# Designing a minibinder against a DUF1311 domain protein

Our target is a DUF1311 domain-containing protein from Candidatus Reidiella endopervernicosa, and we may be looking at just one domain of it. The site is largely helical, mixing nonpolar and aromatic side chains with charged ones. Facing it is a 70-residue minibinder built around two helices.

The target sequence: MSDEALKKKERVLLELVADSGLLSDDEHNSETRVALAELYQAWHLFRDAQCEVNGYLHVYPADSRLFSSEYNACRLRMNRKRIDYLDRLENEIYDH

The starting binder: MDIEEAAEKYDKLEKLVERLKKQKDGENGNSPIVKHLYKDAKKLRKAFSKTLKELEKLIEEGEDEDEDED

This is the structural model for those sequences.
Amino acid sequence: MSDEALKKKERVLLELVADSGLLSDDEHNSETRVALAELYQAWHLFRDAQCEVNGYLHVYPADSRLFSSEYNACRLRMNRKRIDYLDRLENEIYDH
Amino acid sequence: MDIEEAAEKYDKLEKLVERLKKQKDGENGNSPIVKHLYKDAKKLRKAFSKTLKELEKLIEEGEDEDEDED
């Protein structure tokens, strides 16, 4: 599932920020790592909310198998786009 | 979806944007990761707010169907 691929990419970026060469000291690196983790959690809930909106607009009633299918397809699309973004961010951090 | 949980996370996201702004304005403001995190957090705040308003609107439209008919 794309959820595991996203979590793996998220973990890679967290470990990259832990590298002390990115910021001025370990305290700033730690603060940025916490911020990144909080951002990940907020994005996950945004994805779920957006996919509920998508399901509502495509399929009624909410308890149908079609709703579940559209919801999961939405999550897959959003996860893939997020992974692509995180890949680009990783490259920009290393690309002087 | 738990709307109250989403609202709580949105509130934490607003506070996160403010914390990242302080980092952006501080000595590490030239760091690519700080710049991107602040930019990403601002974009997410805007998108998340919009999505929650849309979800609430869709729920309200369902409640409007319970309104009596003439």
């Amino acid at each position: 599932m794309s959820d595991e691929a996203l979590k793996k990419k998220e973990r890679v970026l967290l470990e990259l920020v832990a590298d002390s060469g990115l910021l001025s000291d370990d305290e700033h690196n730690s603060e940025t790592r916490v911020a990144l983790a909080e951002l990940y959690q907020a994005w996950h809930l945004f994805r779920d909310a957006q996919c509920e909106v998508n399901g509502y607009l495509h399929v009624y009633p909410a308890d149908s198998r079609l709703f579940s299918s559209e919801y999961n397809a939405c999550r897959l699309r959003m996860n893939r786009k997020r992974i692509d973004y995180l890949d680009r961010l990783e490259n920009e951090i290393y690309d002087h | 979806m738990d709307i109250e949980e989403a609202a709580e996370k949105y509130d934490k996201l607003e506070k996160l944007v403010e914390r990242l702004k302080k980092q952006k304005d501080g000595e590490n403001g030239n760091s690519p990761i700080v710049k991107h995190l602040y930019k990403d957090a601002k974009k997410l705040r805007k998108a998340f707010s919009k999505t929650l308003k849309e979800l609430e609107k869709l729920i309200e439209e369902g409640e409007d169907e319970d309104e009596d008919e003439d």

Everything here is computed: the structures are predicted, and a model of the interface decides each outcome, with no experiment behind it.

At the outset, the binder's first helix runs along the target from T32 to L45. Its second helix follows the target from L39 to L57 and also reaches R82, Y85 and L89. The loop between them lies near the target's L23 and S24. Every swap is in the binder, and each mutant is made from, and compared with, the best design so far.

## E27->L and L55->W

Binder E27, in the loop, hydrogen-bonds to target S24 but sits near the like-charged D25. L55, in the second helix, rests against target E52, V53 and Y56. The predicted consequence of E27->L and L55->W for complex formation is essentially no difference, so we keep the starting design.

L27 finds no regular partner. W55 trades target Y56 for A49, and binder M1 loses hold of target E52. The larger ring seems to rearrange contacts without improving them.

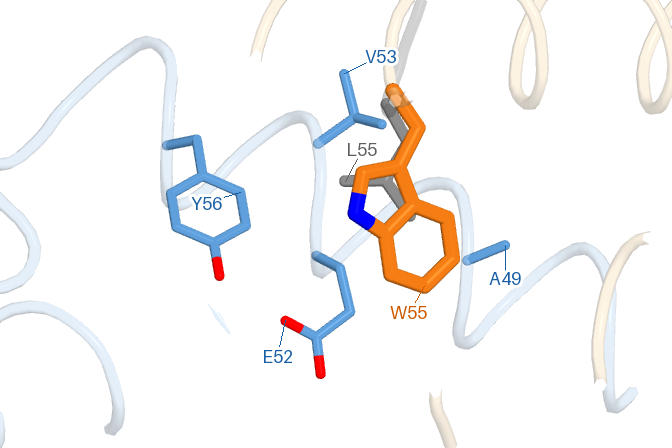
L55->W near target A49, E52, V53 and Y56, with the old side chain gray, the new one orange and target residues blue. Each close-up shows one of several predicted models, with close polar atoms joined by dashes; some don't hold up in repeat predictions, and the text doesn't count them.

## N28->D and D40->E

Binder N28 touches target L23 and hydrogen-bonds to S24. D40, in the second helix, meets target L39 and Y85 and forms a salt bridge with R82. With N28->D and D40->E, predicted binding is steady, and neither swap stays.

D28 bonds to target H28 instead of S24, while E40 keeps the same partners. Apparently either length of acid can reach the target's arginine.

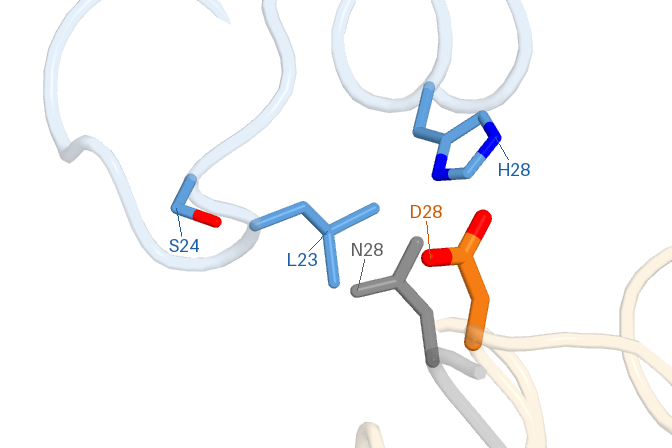
N28->D with target L23, S24 and H28.

## L44->M and F48->D

Midway along the second helix, binder L44 nestles against target A42, W43 and F46, and F48 against L45 and F46. These swaps are predicted to make the binder far inferior to the best design so far, and we discard them.

The model cannot place this mutant reliably, so we have no new contacts to read. A charge facing leucine and phenylalanine is the likely problem, though methionine may contribute.

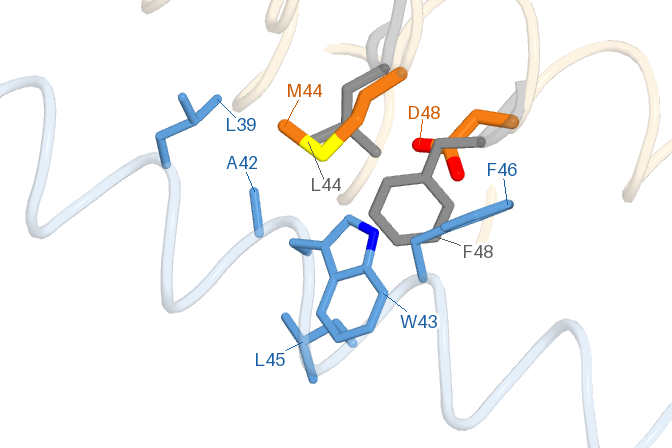
L44->M and F48->D with target L39, A42, W43, L45 and F46.

## L44->H and L58->F

We change L44 again, along with binder L58, which lies against target V53, Y56 and L57. L44->H and L58->F are expected to weaken binding greatly, so both go.

F58 retains its partners, but H44 shifts to target L39 and W43, leaving A42 and F46. That points toward position 44, where a flat, polar ring probably suits the nonpolar surroundings poorly.

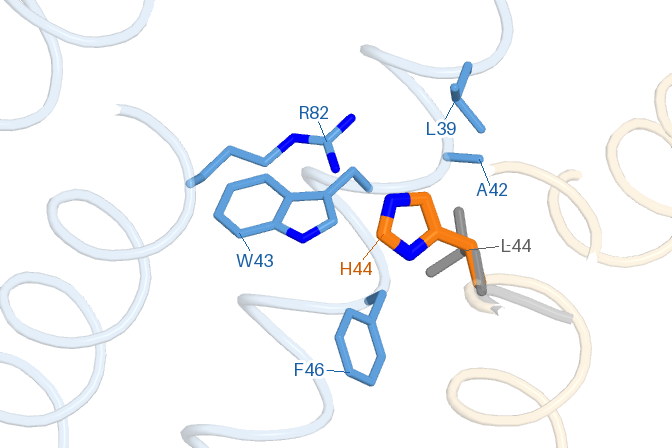
L44->H with target L39, A42, W43, F46 and R82.

## E27->Q and A41->F

E27->Q removes the charge from the loop residue that bonds to target S24. A41->F enlarges a second-helix residue that only grazes target L39. The modelled consequence is a loss in binding, and we drop the pair.

Q27 has no lasting contact. F41 does engage target L39, but binder L16 loses that same residue, and binder R19 loses its salt bridge to target E38. Perhaps the ring crowds out the first helix.

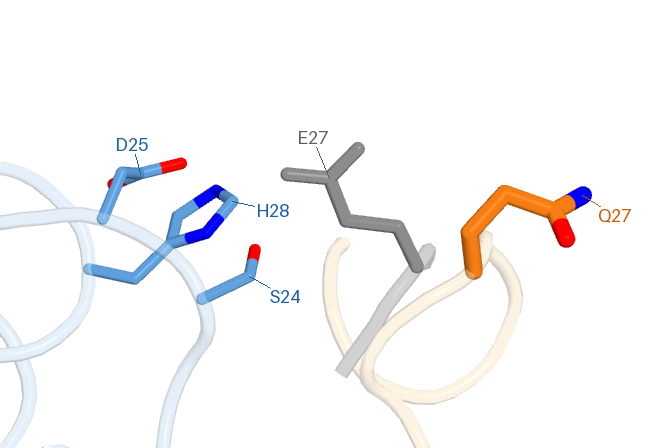
E27->Q with target S24, D25 and H28.

## E5->R and L44->P

Binder E5, early in the first helix, touches target L45, and L44 sits against target A42, W43 and F46. For E5->R with L44->P, predicted binding is far lower, and we keep neither.

No dependable complex emerges. Proline lacks the backbone hydrogen that a helix needs, so it plausibly distorts the middle of the interface, although we cannot separate it from the charge reversal.

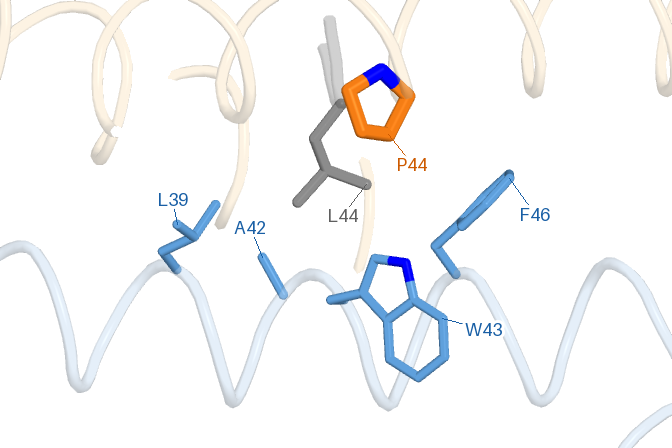
L44->P with target L39, A42, W43 and F46.

## E27->Q and L44->Q

Now glutamine replaces both binder E27, the partner of target S24, and the nonpolar L44. The model rates this mutant inferior in binding, so the starting design stands.

Q27 again goes unpartnered, and Q44 holds only target W43, giving up A42 and F46. Every mutant that replaces L44 has fallen behind, suggesting that leucine's shape and nonpolar character both matter, though each carried a second swap.

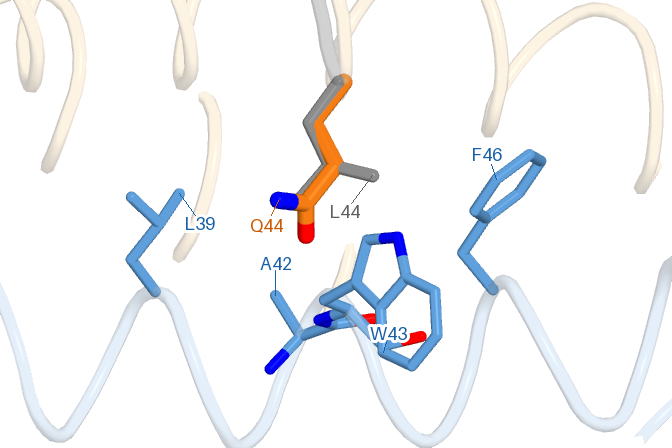
L44->Q with target L39, A42, W43 and F46.

## S31->D and G62->V

Binder S31, in the loop, just brushes target L22 and L23. G62, late in the second helix, has no consistent contact. S31->D and G62->V are expected to improve binding, and this mutant becomes the best design so far.

D31 leans against target H28 and hydrogen-bonds to it, while binder E27 leaves target S24 and the like-charged D25. V62 adds a nonpolar side chain against the rings of target Y56 and Y60. Either change, or both, could explain the gain.

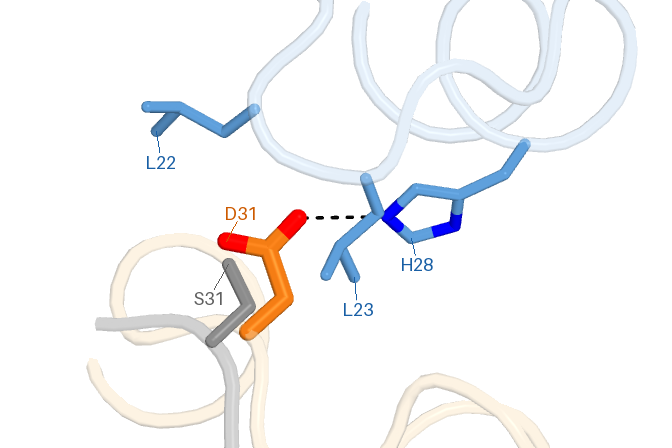
S31->D with target L22, L23 and H28.

## D31->E and F48->H

Binder D31 now bonds to target H28, and F48 still covers target L45 and F46. The computed consequence of D31->E and F48->H is a loss in binding, so we set them aside.

Binder E31 touches target L23 and abandons H28, suggesting that length matters here as well as charge. H48 keeps its neighbors but offers them a smaller, more polar ring, which may also cost something.

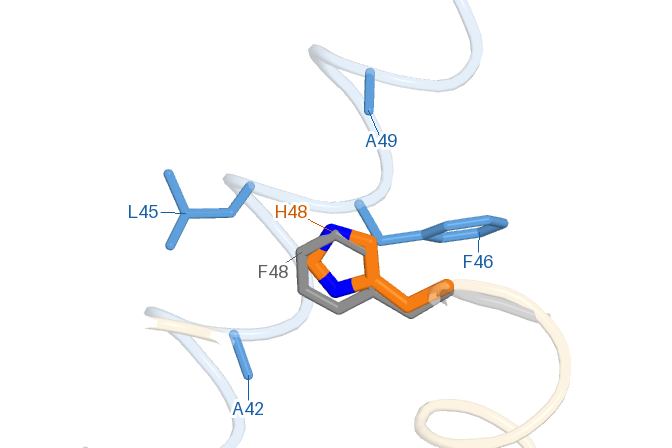
F48->H with target A42, L45, F46 and A49.

## D40->S and F48->Q

These swaps replace binder D40, which pairs with target R82, and F48, the ring against target L45 and F46. Predicted binding is lower, and neither is retained.

S40 loses the salt bridge and scarcely reaches target L39, R82 or Y85. Q48 hydrogen-bonds to the backbone of target A42 and still touches L45, but loses F46. The new bond presumably cannot repay the lost charge pairing and aromatic contact.

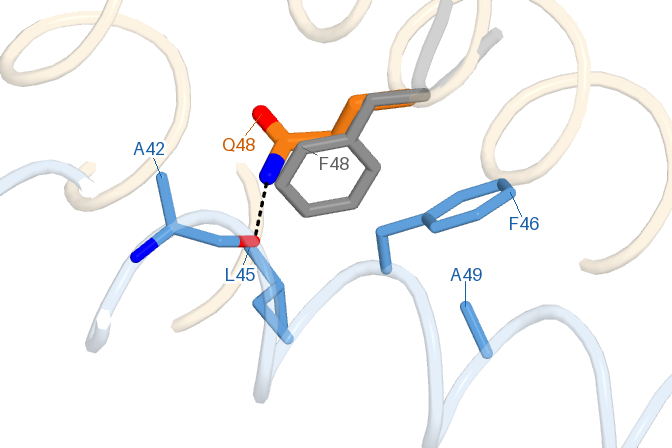
F48->Q with target A42, L45, F46 and A49.

## A47->P and V62->G

Binder A47 sits against target F46, and V62 against target Y56 and Y60. A47->P and V62->G are predicted to leave the binder inferior to the best design so far, so both are dropped.

P47 still touches target F46, while G62 loses the tyrosines. That fits a useful role for valine, but a mid-helix proline could also account for the decline.

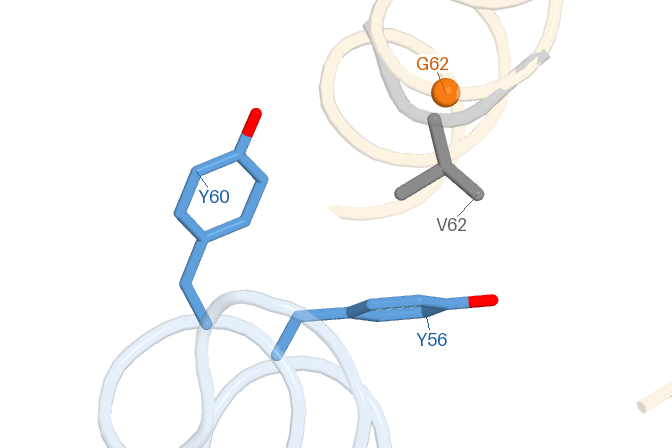
V62->G with target Y56 and Y60.

## M1->N and N28->K

Binder M1 lies along target L45, D48, A49 and E52, with a backbone hydrogen bond to E52. N28 now touches target H28. M1->N and N28->K are expected to leave binding about as it is, and we do not adopt them.

N1 makes no regular contact, while K28 adds a salt bridge to target D25. The changes may cancel, or neither position may count for much.

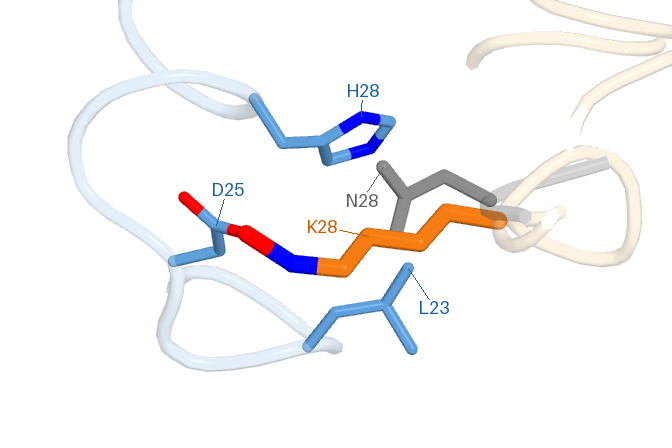
N28->K with target L23, D25 and H28.

## Y10->L and Q23->M

Both swaps are in the first helix. Binder Y10 has no stable target contact, and Q23 currently hydrogen-bonds to target E31. The predicted consequence is a gain in binding, making this the best design so far.

M23 trades the hydrogen bond for close contact with target E31 and T32, and binder I33 picks up target L89. Flexible methionine may fit well against the carbon portions of those polar side chains. L10 stays off the target, but could help indirectly.

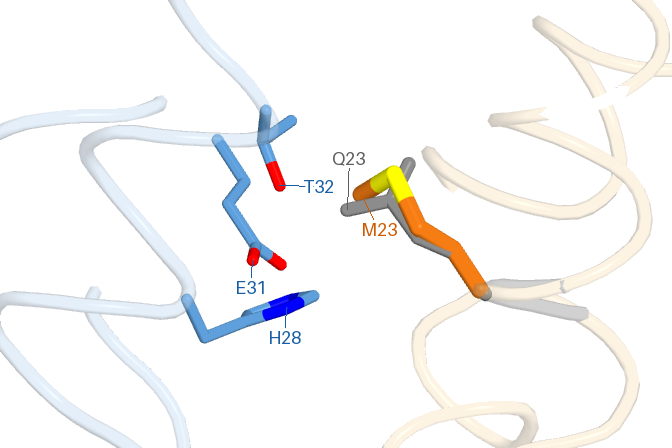
Q23->M with target H28, E31 and T32.

## D2->S and E27->L

Binder D2 and E27 are loop residues, and neither now holds a consistent target contact. For D2->S with E27->L, modelled binding is lower, so both acids stay.

The new side chains find no partners either. Elsewhere, binder D31 loosens against target H28, P32 loses target I93, and I33 loses target T32. The loop may have shifted, but direct contacts do not explain this result.

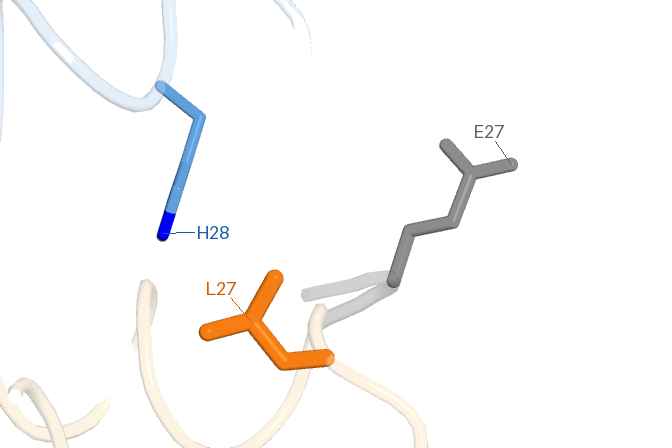
E27->L with target H28.

## H36->A and I59->L

Near opposite ends of the second helix, binder H36 touches target L89 and I93, and I59 touches target Y56. H36->A and I59->L leave predicted binding on par with the best design so far, and neither is carried forward.

A36 keeps only target L89, and L59 still meets Y56. The histidine ring appears dispensable, at least in this pairing.

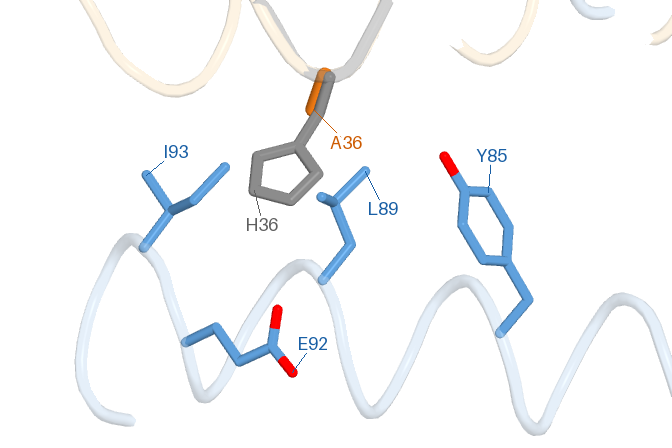
H36->A with target Y85, L89, E92 and I93.

## E61->V and V62->L

Binder E61 has a backbone hydrogen bond with target Y60, and V62 rests against target Y56 and Y60. These swaps are expected to leave binding much the same, so we pass them over.

V61 has no lasting contact, while L62 keeps target Y56 and exchanges Y60 for P61. This end of the site seems to accept more than one nonpolar shape.

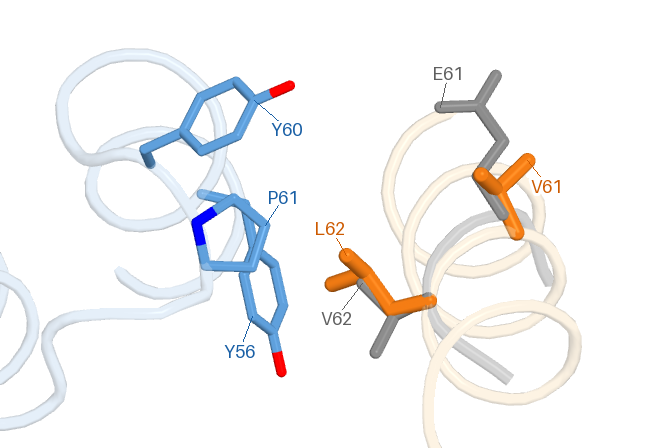
V62->L and E61->V with target Y56, Y60 and P61.

## K9->P and D31->I

Binder K9, in the first helix, lies against target A42 and L45, and D31 bonds to target H28. The computed consequence of K9->P and D31->I is a loss in binding, and we reject them.

P9 retains only target L45, and binder M1 loses target A49 and E52, perhaps because proline disturbs the helix. I31 turns to target L22 and L23 and cannot supply the side-chain hydrogen bond to H28. Either could be responsible.

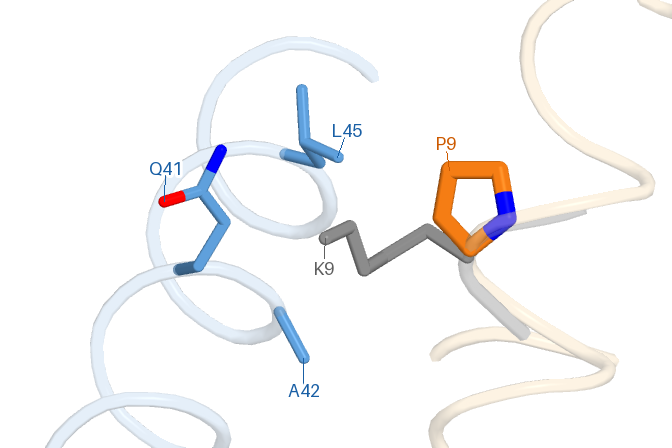
K9->P with target Q41, A42 and L45.

## M23->F and A47->N

Binder M23 rests against target E31 and T32, and A47 against target F46. With M23->F and A47->N, predicted binding is lower, and neither stays.

F23 exchanges target T32 for H28, and binder L20 loses target A35. N47 still meets target F46. A rigid ring may fit less well than methionine, and a polar amide may suit F46 less well than alanine does.

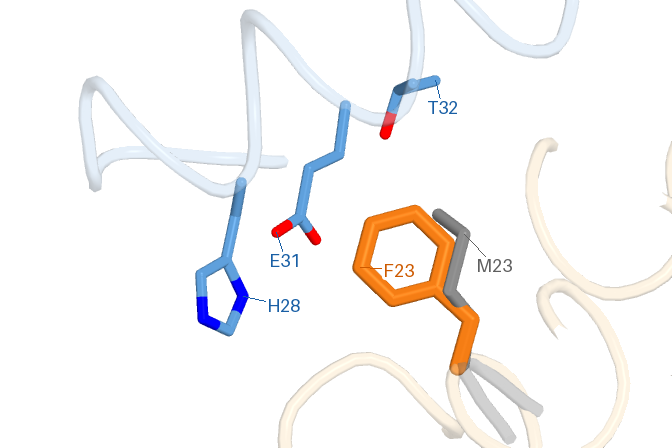
M23->F with target H28, E31 and T32.

## What this target wants from a binder

The best design overall carries Y10->L, Q23->M, S31->D and G62->V. It is predicted to bind better than the start, with a confidently modelled interface.

The final binder: MDIEEAAEKLDKLEKLVERLKKMKDGENGNDPIVKHLYKDAKKLRKAFSKTLKELEKLIEEVEDEDEDED

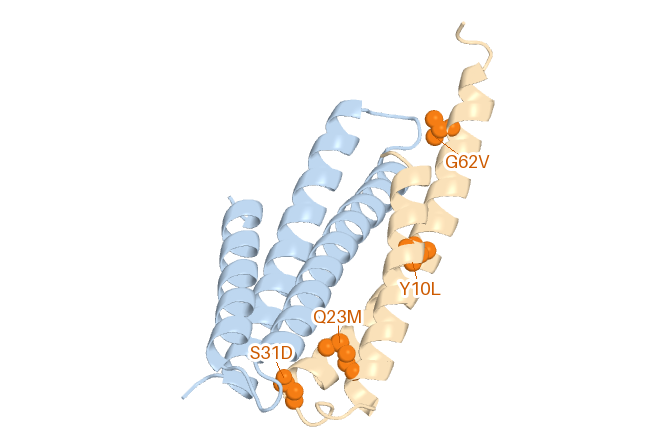
The whole final complex, with the target pale blue, the binder pale orange and side chains that differ from the start shown as orange spheres.

Remember that these swaps came in pairs, so lessons about single positions are inferences. The predictions favor a nonpolar center on the binder's second helix: leucine at 44, a small alanine at 47 and phenylalanine at 48, together covering target A42, W43, L45 and F46. Binder L55, L58 and a valine or leucine at 62 extend that surface toward the target's Y56.

Around this center, the predictions favor an acid at binder position 40 for target R82, the short aspartate at 31 for target H28, and methionine at 23 against target E31 and T32. Binder positions 1, 28, 36 and 59 look more forgiving. They disfavor polar replacements at 44, 47 and 48, prolines within the helices, and probably bulky rings at 23 and 41, where a new contact comes with the loss of existing ones.